# Mutating a nanobody against a YdhG-like protein

The target is a YdhG-like domain-containing protein from *Aliicoccus persicus*.

Target sequence: MDINEYLDGYSETQQAFVQEIFDWISEKYPQLKQEVKWNQPMYTHEGTYIIAFSLSKAHMSVSPEFKGMDVFKDKIEAAGYTHSKMLFRIKYTDKVDYDLLSEMIEFNIEDKAGYTKFWRG

Starting nanobody, numbered sequentially along the chain: QVQLVESGGGLVQAGDSLRLACAASGITFSKYAMGWFRQAPGKEREYIARIFALVDVGYYADSVKGRYTISRDNAKNTAYLQMNSLKPEDTANYYCAAAESILLLRRPSGPEYWGQGTQVTVSS

Modelled complex:
């Protein structure tokens, strides 16, 4: 499944919200590969997981792995996003904190440099 | 006008510690990753350390790992480099650098802004 097939299952409002974010990631981080795995759009770097997304009716979930959640927990809360241990949620009505997303992506790129497994152990 | 101003350099003995500071003005400091580079006489400028803008996570060159600590105080618009267990081979001019992405602080061609440098001299 490619990203266009994944998005076809969602409303035009959801598609527009998510496509803006994905276009921004792809432009800023051309070294990342956009994929759909396990029914989740994601970005990978040199065969390793960097960040993934999942759409529901009211929000997009963002999954930067446990270590990303742990490191950025206070900044996620300051941005006003709800979260669990493994993900946080941006409502389609929220402002997107692109500085936060940038640092999460860059943190995983740097922290997983030379990493050989798809997931952190 | 963007300015990065290093301070805290000087002459010390092998085994001593020094703390460098980099005061920034003319940027929104909390949007910039910060880094330190050094240039020894007759050598090219080399990466030493970098720190994220939003979170207290730093990375280090192998030559200084375990001896140097990078930090920042966003309220004071200042980055710091704590240098412990100094060796004569640490003698160099030390430069502060800034970029909007930490990925641009891996090598001397990447930083957007530079300080003028502060000299650290470590005698035997």
């Amino acid at each position: 499944m490619d990203i266009n097939e994944y998005l076809d299952g969602y409303s035009e409002t959801q598609q527009a919200f998510v496509q803006e974010i994905f276009d921004w990631i792809s432009e800023k981080y051309p070294q990342l590969k956009q994929e759909v795995k396990w029914n989740q759009p994601m970005y990978t770097h040199e065969g390793t997981y960097i960040i993934a997304f999942s759409l529901s009716k009211a929000h997009m979930s963002v999954s930067p792995e446990f270590k990303g959640m742990d490191v950025f927990k206070d900044k996620i809360e300051a941005a006003g996003y709800t979260h669990s241990k493994m993900l946080f949620r941006i409502k389609y009505t929220d402002k997107v904190d692109y500085d936060l997303l940038s640092e999460m992506i860059e943190f995983n790129i740097e922290d997983k440099a030379g990493y050989t497994k798809f997931w952190r152990g | 006008q963007v300015q990065l101003v290093e301070s805290g350099g000087g002459l010390v003995q092998a085994g001593d510690s020094l703390r460098l500071a980099c005061a920034a003005s003319g940027i929104t400091f909390s949007k910039y990753a910060m880094g330190w580079f050094r240039q020894a006489p007759g050598k090219e400028r080399e990466y030493i350390a970098r720190i994220f803008a939003l979170v207290d996570v730093g990375y280090y060159a192998d030559s200084v790992k375990g001896r140097y600590t990078i930090s920042r105080d966003n309220a004071k618009n200042t980055a710091y480099l704590q240098m412990n267990s100094l060796k004569p081979e640490d003698t160099a001019n030390y430069y502060c650098a800034a970029a909007e992405s930490i990925l641009l602080l891996r090598r001397p061609s990447g930083p957007e802004y530079w300080g003028q440098g502060t000299q650290v001299t470590v005698s035997s």

All structures and binding changes here are predictions, not measurements.

## Trial 1: F52L+P108V

The binder's Phe52, in CDR2, rests against the target's Glu103, Glu106 and Phe107, while Pro108 in CDR3 makes no lasting contact. Does F52L+P108V improve the modelled fit?

Result: Yes, predicted binding improves, and this variant replaces the starting design as the reference. Leu52 keeps the Glu103 and Phe107 contacts, and Val108 stays off the target. A smaller hydrophobic side chain may fit better at 52, but either mutation could be responsible.

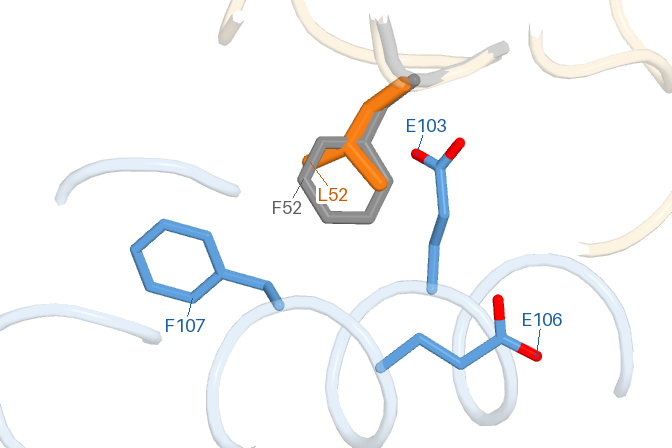
F52L beside Glu103, Glu106 and Phe107, with the old side chain gray, the new one orange and target residues blue. Only one of the repeated predictions is pictured each time, with dashes for its possible hydrogen bonds; a bond that most other predictions lack is treated as absent in the text.

## Trial 2: I102P+R107N

In CDR3, the backbone of Ile102 hydrogen-bonds to the target's Glu106, and Arg107 has no stable partner. Would the binder be expected to bind better or worse after I102P+R107N?

Result: Much worse, and the model cannot place it reliably. Proline lacks a backbone NH, so it probably forfeits the bond to Glu106.

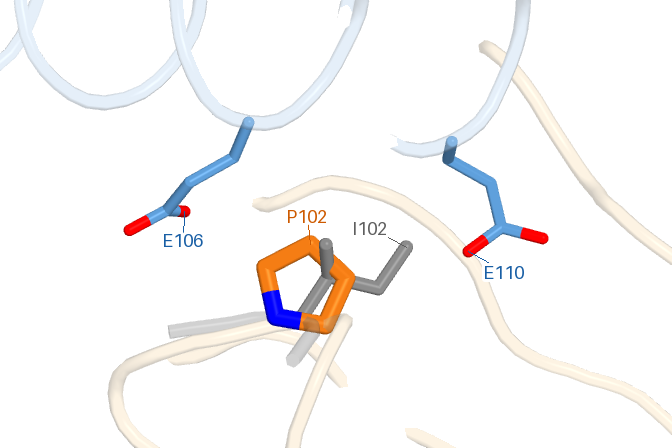
I102P near the target's Glu106 and Glu110.

## Trial 3: R50W+R106F

Arg50 in CDR2 and Arg106 in CDR3 both form salt bridges with the target's Glu110. Does R50W+R106F make a better or a worse binder in the model?

Result: A far worse binder, with no dependable pose. Neutral aromatic rings cannot balance the glutamate's charge, a likely cause.

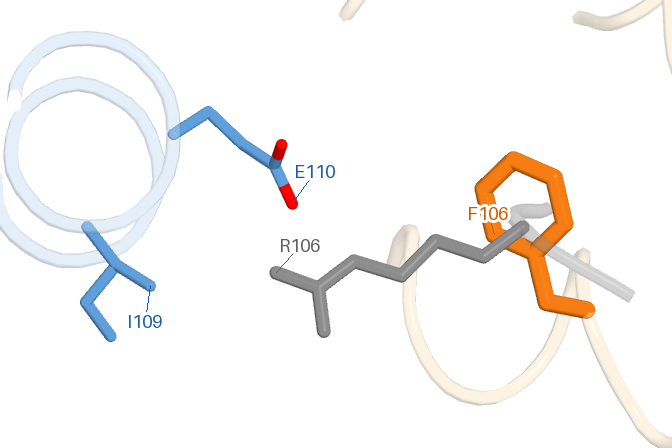
R106F, overlaid on the reference pose, near the target's Ile109 and Glu110.

## Trial 4: V55L+I102Y

Val55 in CDR2 sits against the target's Val71 and Phe72, and Ile102 bonds to Glu106. Which is predicted to bind more strongly, V55L+I102Y or the reference?

Result: The reference, by far. The variant's placement is uncertain. Both side chains grow, so crowding is plausible.

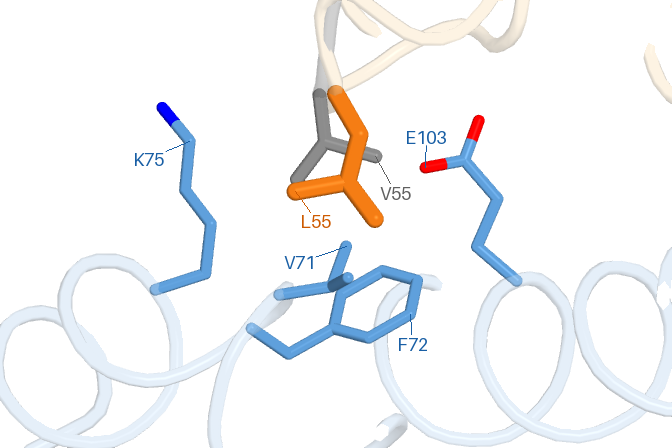
V55L, overlaid on the reference pose, near the target's Val71, Phe72, Lys75 and Glu103.

## Trial 5: I102T+L103I

Next to Ile102 and its backbone bond, the binder's Leu103 nestles among the target's Tyr29, Glu106, Ile109 and Glu110. Would I102T+L103I hurt predicted binding?

Result: Yes, severely, and no trustworthy complex emerges. Threonine adds polarity and isoleucine branches closer to the backbone than leucine, so either might unsettle CDR3.

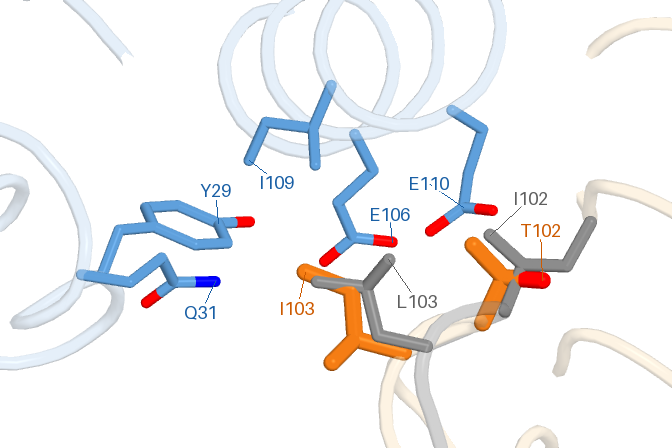
I102T+L103I among the target's Tyr29, Glu106, Ile109 and Glu110.

## Trial 6: L54F

Leu54 in CDR2 touches the target's Glu103 and hydrogen-bonds to it through the backbone. In the model, does L54F tighten or loosen the complex?

Result: It loosens the complex greatly. Phe54 keeps the bond and also reaches the target's Lys75, Asp99 and Leu100. The added contacts do not explain the loss, though the ring may be too bulky here.

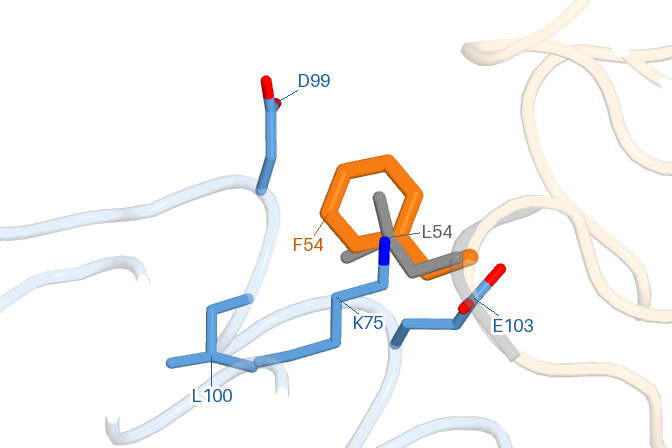
L54F among the target's Lys75, Asp99, Leu100 and Glu103.

## Trial 7: V57L+S101D

Val57 in CDR2 leans on the target's Phe107, and Ser101 in CDR3 hydrogen-bonds to Glu106. Does V57L+S101D improve complementarity?

Result: No, predicted binding worsens. Leu57 still meets Phe107, but Asp101 puts a negative charge beside Glu106, which probably repels it. The binder also loses Ile102's backbone bond, Val55's contact with Val71 and Lys31's salt bridge with the target's Asp99.

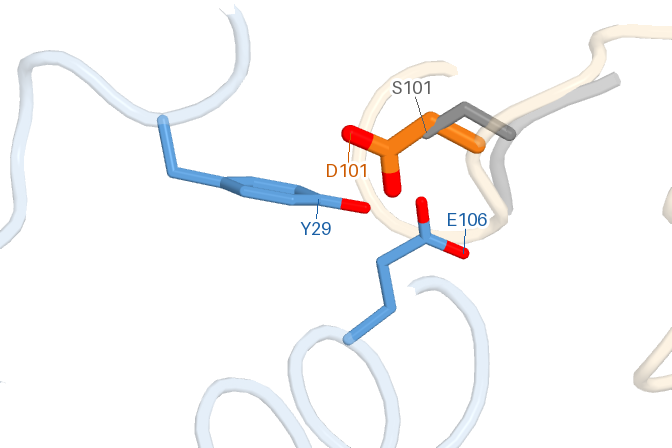
S101D near the target's Tyr29 and Glu106.

## Trial 8: L54N+Y59G

In CDR2, Leu54 contacts the target's Glu103 and Tyr59 lies against Glu110. Would modelled binding be better or worse after L54N+Y59G?

Result: Far worse, with the binder's position unresolved. Asparagine is polar and glycine has no side chain, so lost packing is a reasonable guess.

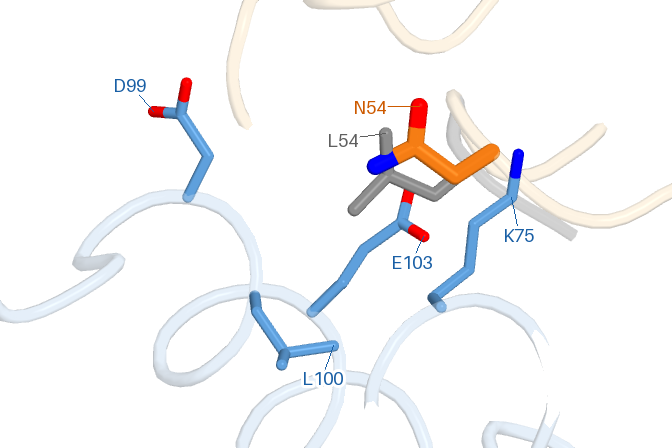
L54N, overlaid on the reference pose, near the target's Lys75, Asp99, Leu100 and Glu103.

## Trial 9: L54Y+V57F

Leu54 meets the target's Glu103, and Val57 meets Phe107. Is L54Y+V57F expected to give a better or a worse binder?

Result: A much worse binder. Tyr54 adds hydrogen bonds to the target's Lys75 and Asp99, and Phe57 extends to Lys67 and Val71. As with L54F, more contacts accompany a poorer prediction, hinting that rings suit position 54 badly.

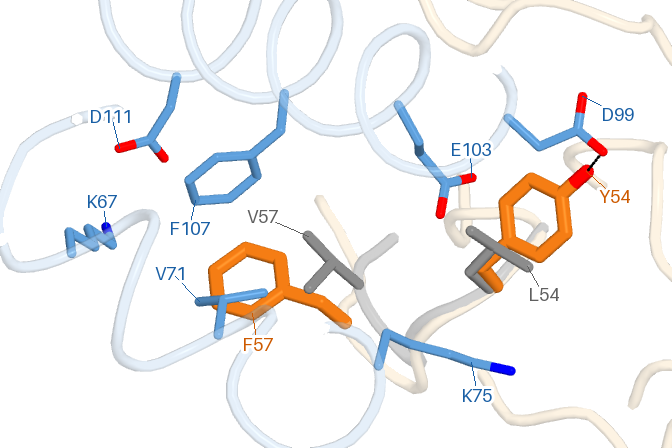
L54Y+V57F near the target's Lys67, Val71, Lys75, Asp99, Glu103 and Phe107.

## Trial 10: L103E

The binder's Leu103 lies against the target's Tyr29, Glu106, Ile109 and Glu110. Which should bind more strongly, L103E or the reference?

Result: The reference is predicted to be stronger. The new glutamate only grazes the target's Gln31 and Glu110. It likely sacrifices hydrophobic packing while bringing negative charge to an acidic surface.

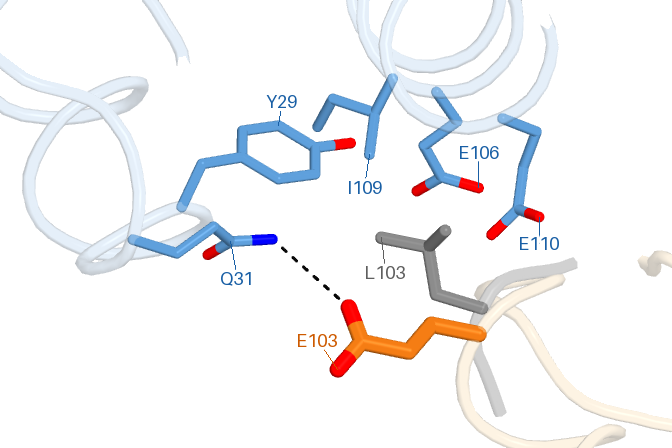
L103E near the target's Tyr29, Gln31, Glu106, Ile109 and Glu110.

## Trial 11: V55N+L103R

Val55 covers the target's Val71 and Phe72, while Leu103 touches Tyr29, Ile109 and neighboring glutamates. Would V55N+L103R hurt how the binder sticks?

Result: Yes, it is predicted to hurt badly, leaving no reliable pose. Arginine might seem suited to the glutamates, but both mutations put polar groups against hydrophobic target residues, which may cost more.

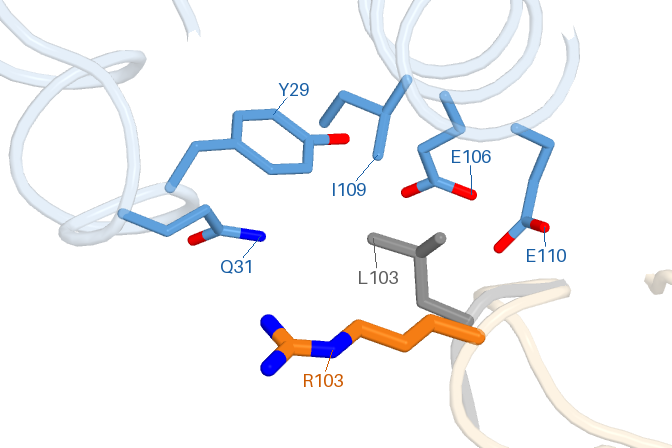
L103R, overlaid on the reference pose, near the target's Tyr29, Glu106, Ile109 and Glu110.

## Trial 12: L52F+R106A

Leu52 touches the target's Glu103 and Phe107, and Arg106 pairs with Glu110. Does L52F+R106A tighten or loosen the computed complex?

Result: It loosens the complex. The restored Phe52 regains its contact with the target's Glu106, but Ala106 holds nothing steadily. The missing salt bridge, the returning ring or both may be responsible.

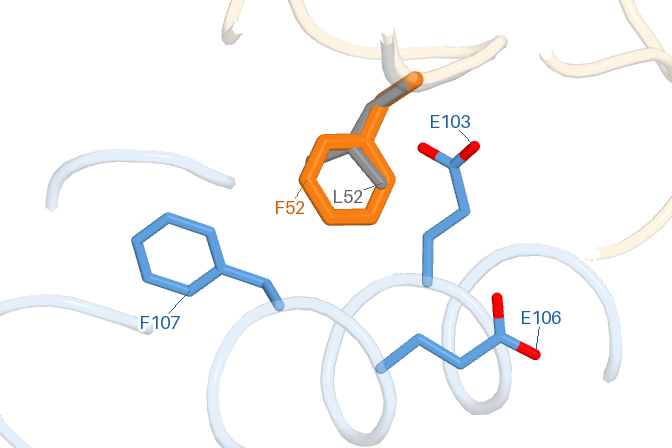
L52F beside the target's Glu103, Glu106 and Phe107.

## Trial 13: V55L

Val55 rests on the target's Val71 and Phe72. Does V55L alone improve the fit?

Result: No, predicted binding falls sharply. Leu55 keeps both contacts, reaches Lys75 and gains a backbone bond to Glu103, but the binder's Val57 leaves the target's Phe107. The longer side chain may displace CDR2, which could also account for trial 4.

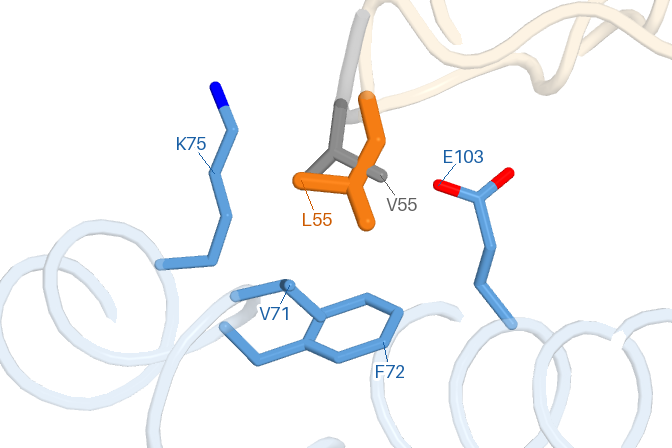
V55L among the target's Val71, Phe72, Lys75 and Glu103.

## Trial 14: R50K+Y59D

Arg50 forms a salt bridge with the target's Glu110, and Tyr59 lies against the same residue. Would predicted binding be better or worse after R50K+Y59D?

Result: Much worse, and the docking is uncertain. Lysine preserves the positive charge, so aspartate near the target's Glu110 and Asp111 is the likelier culprit, though neither mutation is tested alone.

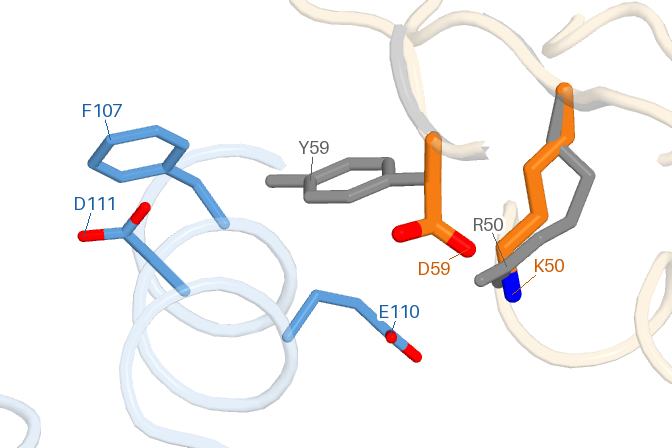
R50K+Y59D, overlaid on the reference pose, near the target's Phe107, Glu110 and Asp111.

## Trial 15: L52K+V55Y

Leu52 contacts the target's Glu103 and Phe107, and Val55 contacts Val71 and Phe72. Does L52K+V55Y yield a better or a worse binder in the model?

Result: A far worse binder, without a settled position. Tyrosine probably overfills a site where even leucine fares poorly, and lysine may bury its charge against Phe107.

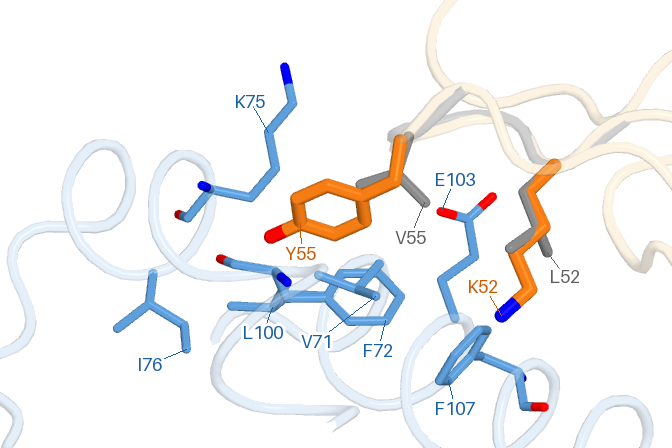
L52K+V55Y, overlaid on the reference pose, near the target's Val71, Phe72, Glu103 and Phe107.

## Trial 16: L52M+I102Y

Leu52 sits by the target's Glu103 and Phe107, and Ile102 bonds to Glu106 through its backbone. How does L52M+I102Y rank against the reference?

Result: The reference is predicted to bind much more strongly. Met52 keeps the same partners. Tyr102 adds a bond to Glu106's backbone and touches the target's Phe107 and Glu110, while Leu103 loses Glu110. The ring may crowd CDR3, but the contacts hardly explain so large a drop.

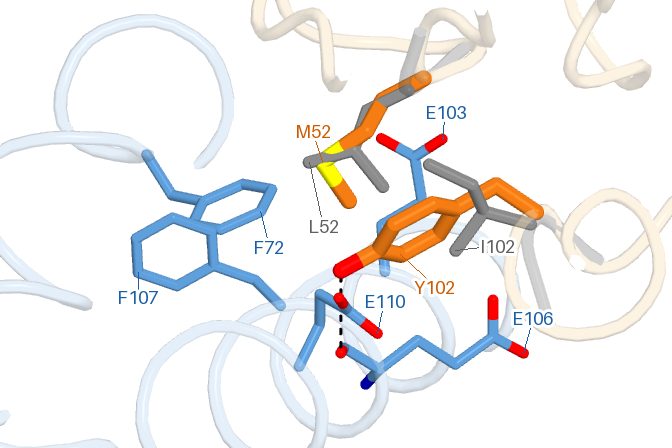
L52M+I102Y near the target's Glu103, Glu106, Phe107 and Glu110.

## Trial 17: Y59F

The binder's Tyr59 lies against the target's Glu110. Would Y59F hurt predicted binding?

Result: No, it should help, and this variant becomes the reference. Phe59 touches the target's Phe107 and Asp111 as well as Glu110, and Leu54 regains a contact with Asp99. Without its hydroxyl, the ring may settle closer to Phe107.

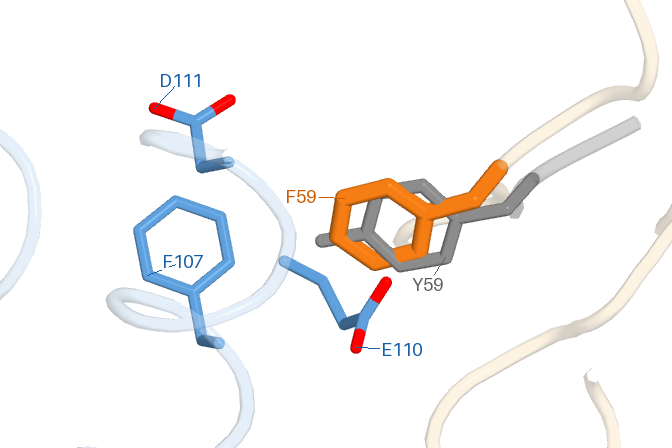
Y59F beside the target's Phe107, Glu110 and Asp111.

## Trial 18: R50H

Arg50 makes a salt bridge with the target's Glu110. In the model, does R50H tighten or loosen the complex?

Result: It loosens the complex. His50 only brushes Glu110, although the binder's Ile102 and Arg106 pack more against it. Shorter and mostly uncharged, histidine probably cannot replace the salt bridge.

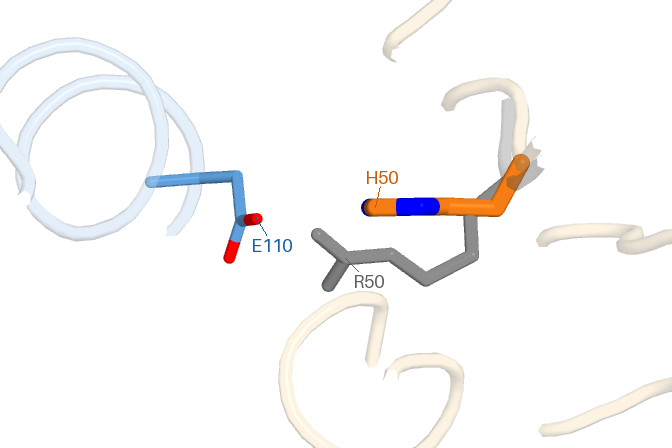
R50H near the target's Glu110.

## What does this target want from a binder?

The best design carries F52L+Y59F+P108V. It is predicted to bind far better than the start, and its interface is modelled with confidence.

Final sequence: QVQLVESGGGLVQAGDSLRLACAASGITFSKYAMGWFRQAPGKEREYIARILALVDVGFYADSVKGRYTISRDNAKNTAYLQMNSLKPEDTANYYCAAAESILLLRRVSGPEYWGQGTQVTVSS

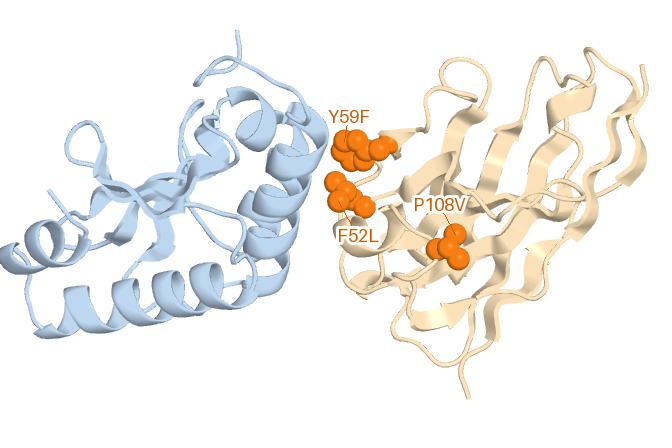
The final complex, with the target pale blue, the binder pale orange and the mutated side chains as orange spheres.

The predictions favor positive and hydrogen-bonding partners for the target's acidic residues. The binder's Arg50 and Arg106 pair with Glu110, and Lys31 in CDR1, never mutated, pairs with Asp99. Ser101 and the backbone of Ile102 bond to Glu106, while the backbones of Ala53 and Leu54 bond to Glu103.

Around these, the model prefers closely sized hydrophobic side chains. Val55 covers the target's Val71 and Phe72, and Leu54 lies along Asp99 and Glu103. Leu52, Val57 and Phe59 gather around Phe107, and Leu103 meets Tyr29 and Ile109.

The predictions argue against enlarging binder positions 54 and 55, replacing the arginines, or placing acidic residues near the target's glutamates. Every change to Ile102 also fares poorly, though always alongside another mutation. Extra contacts alone do not signal stronger predicted binding.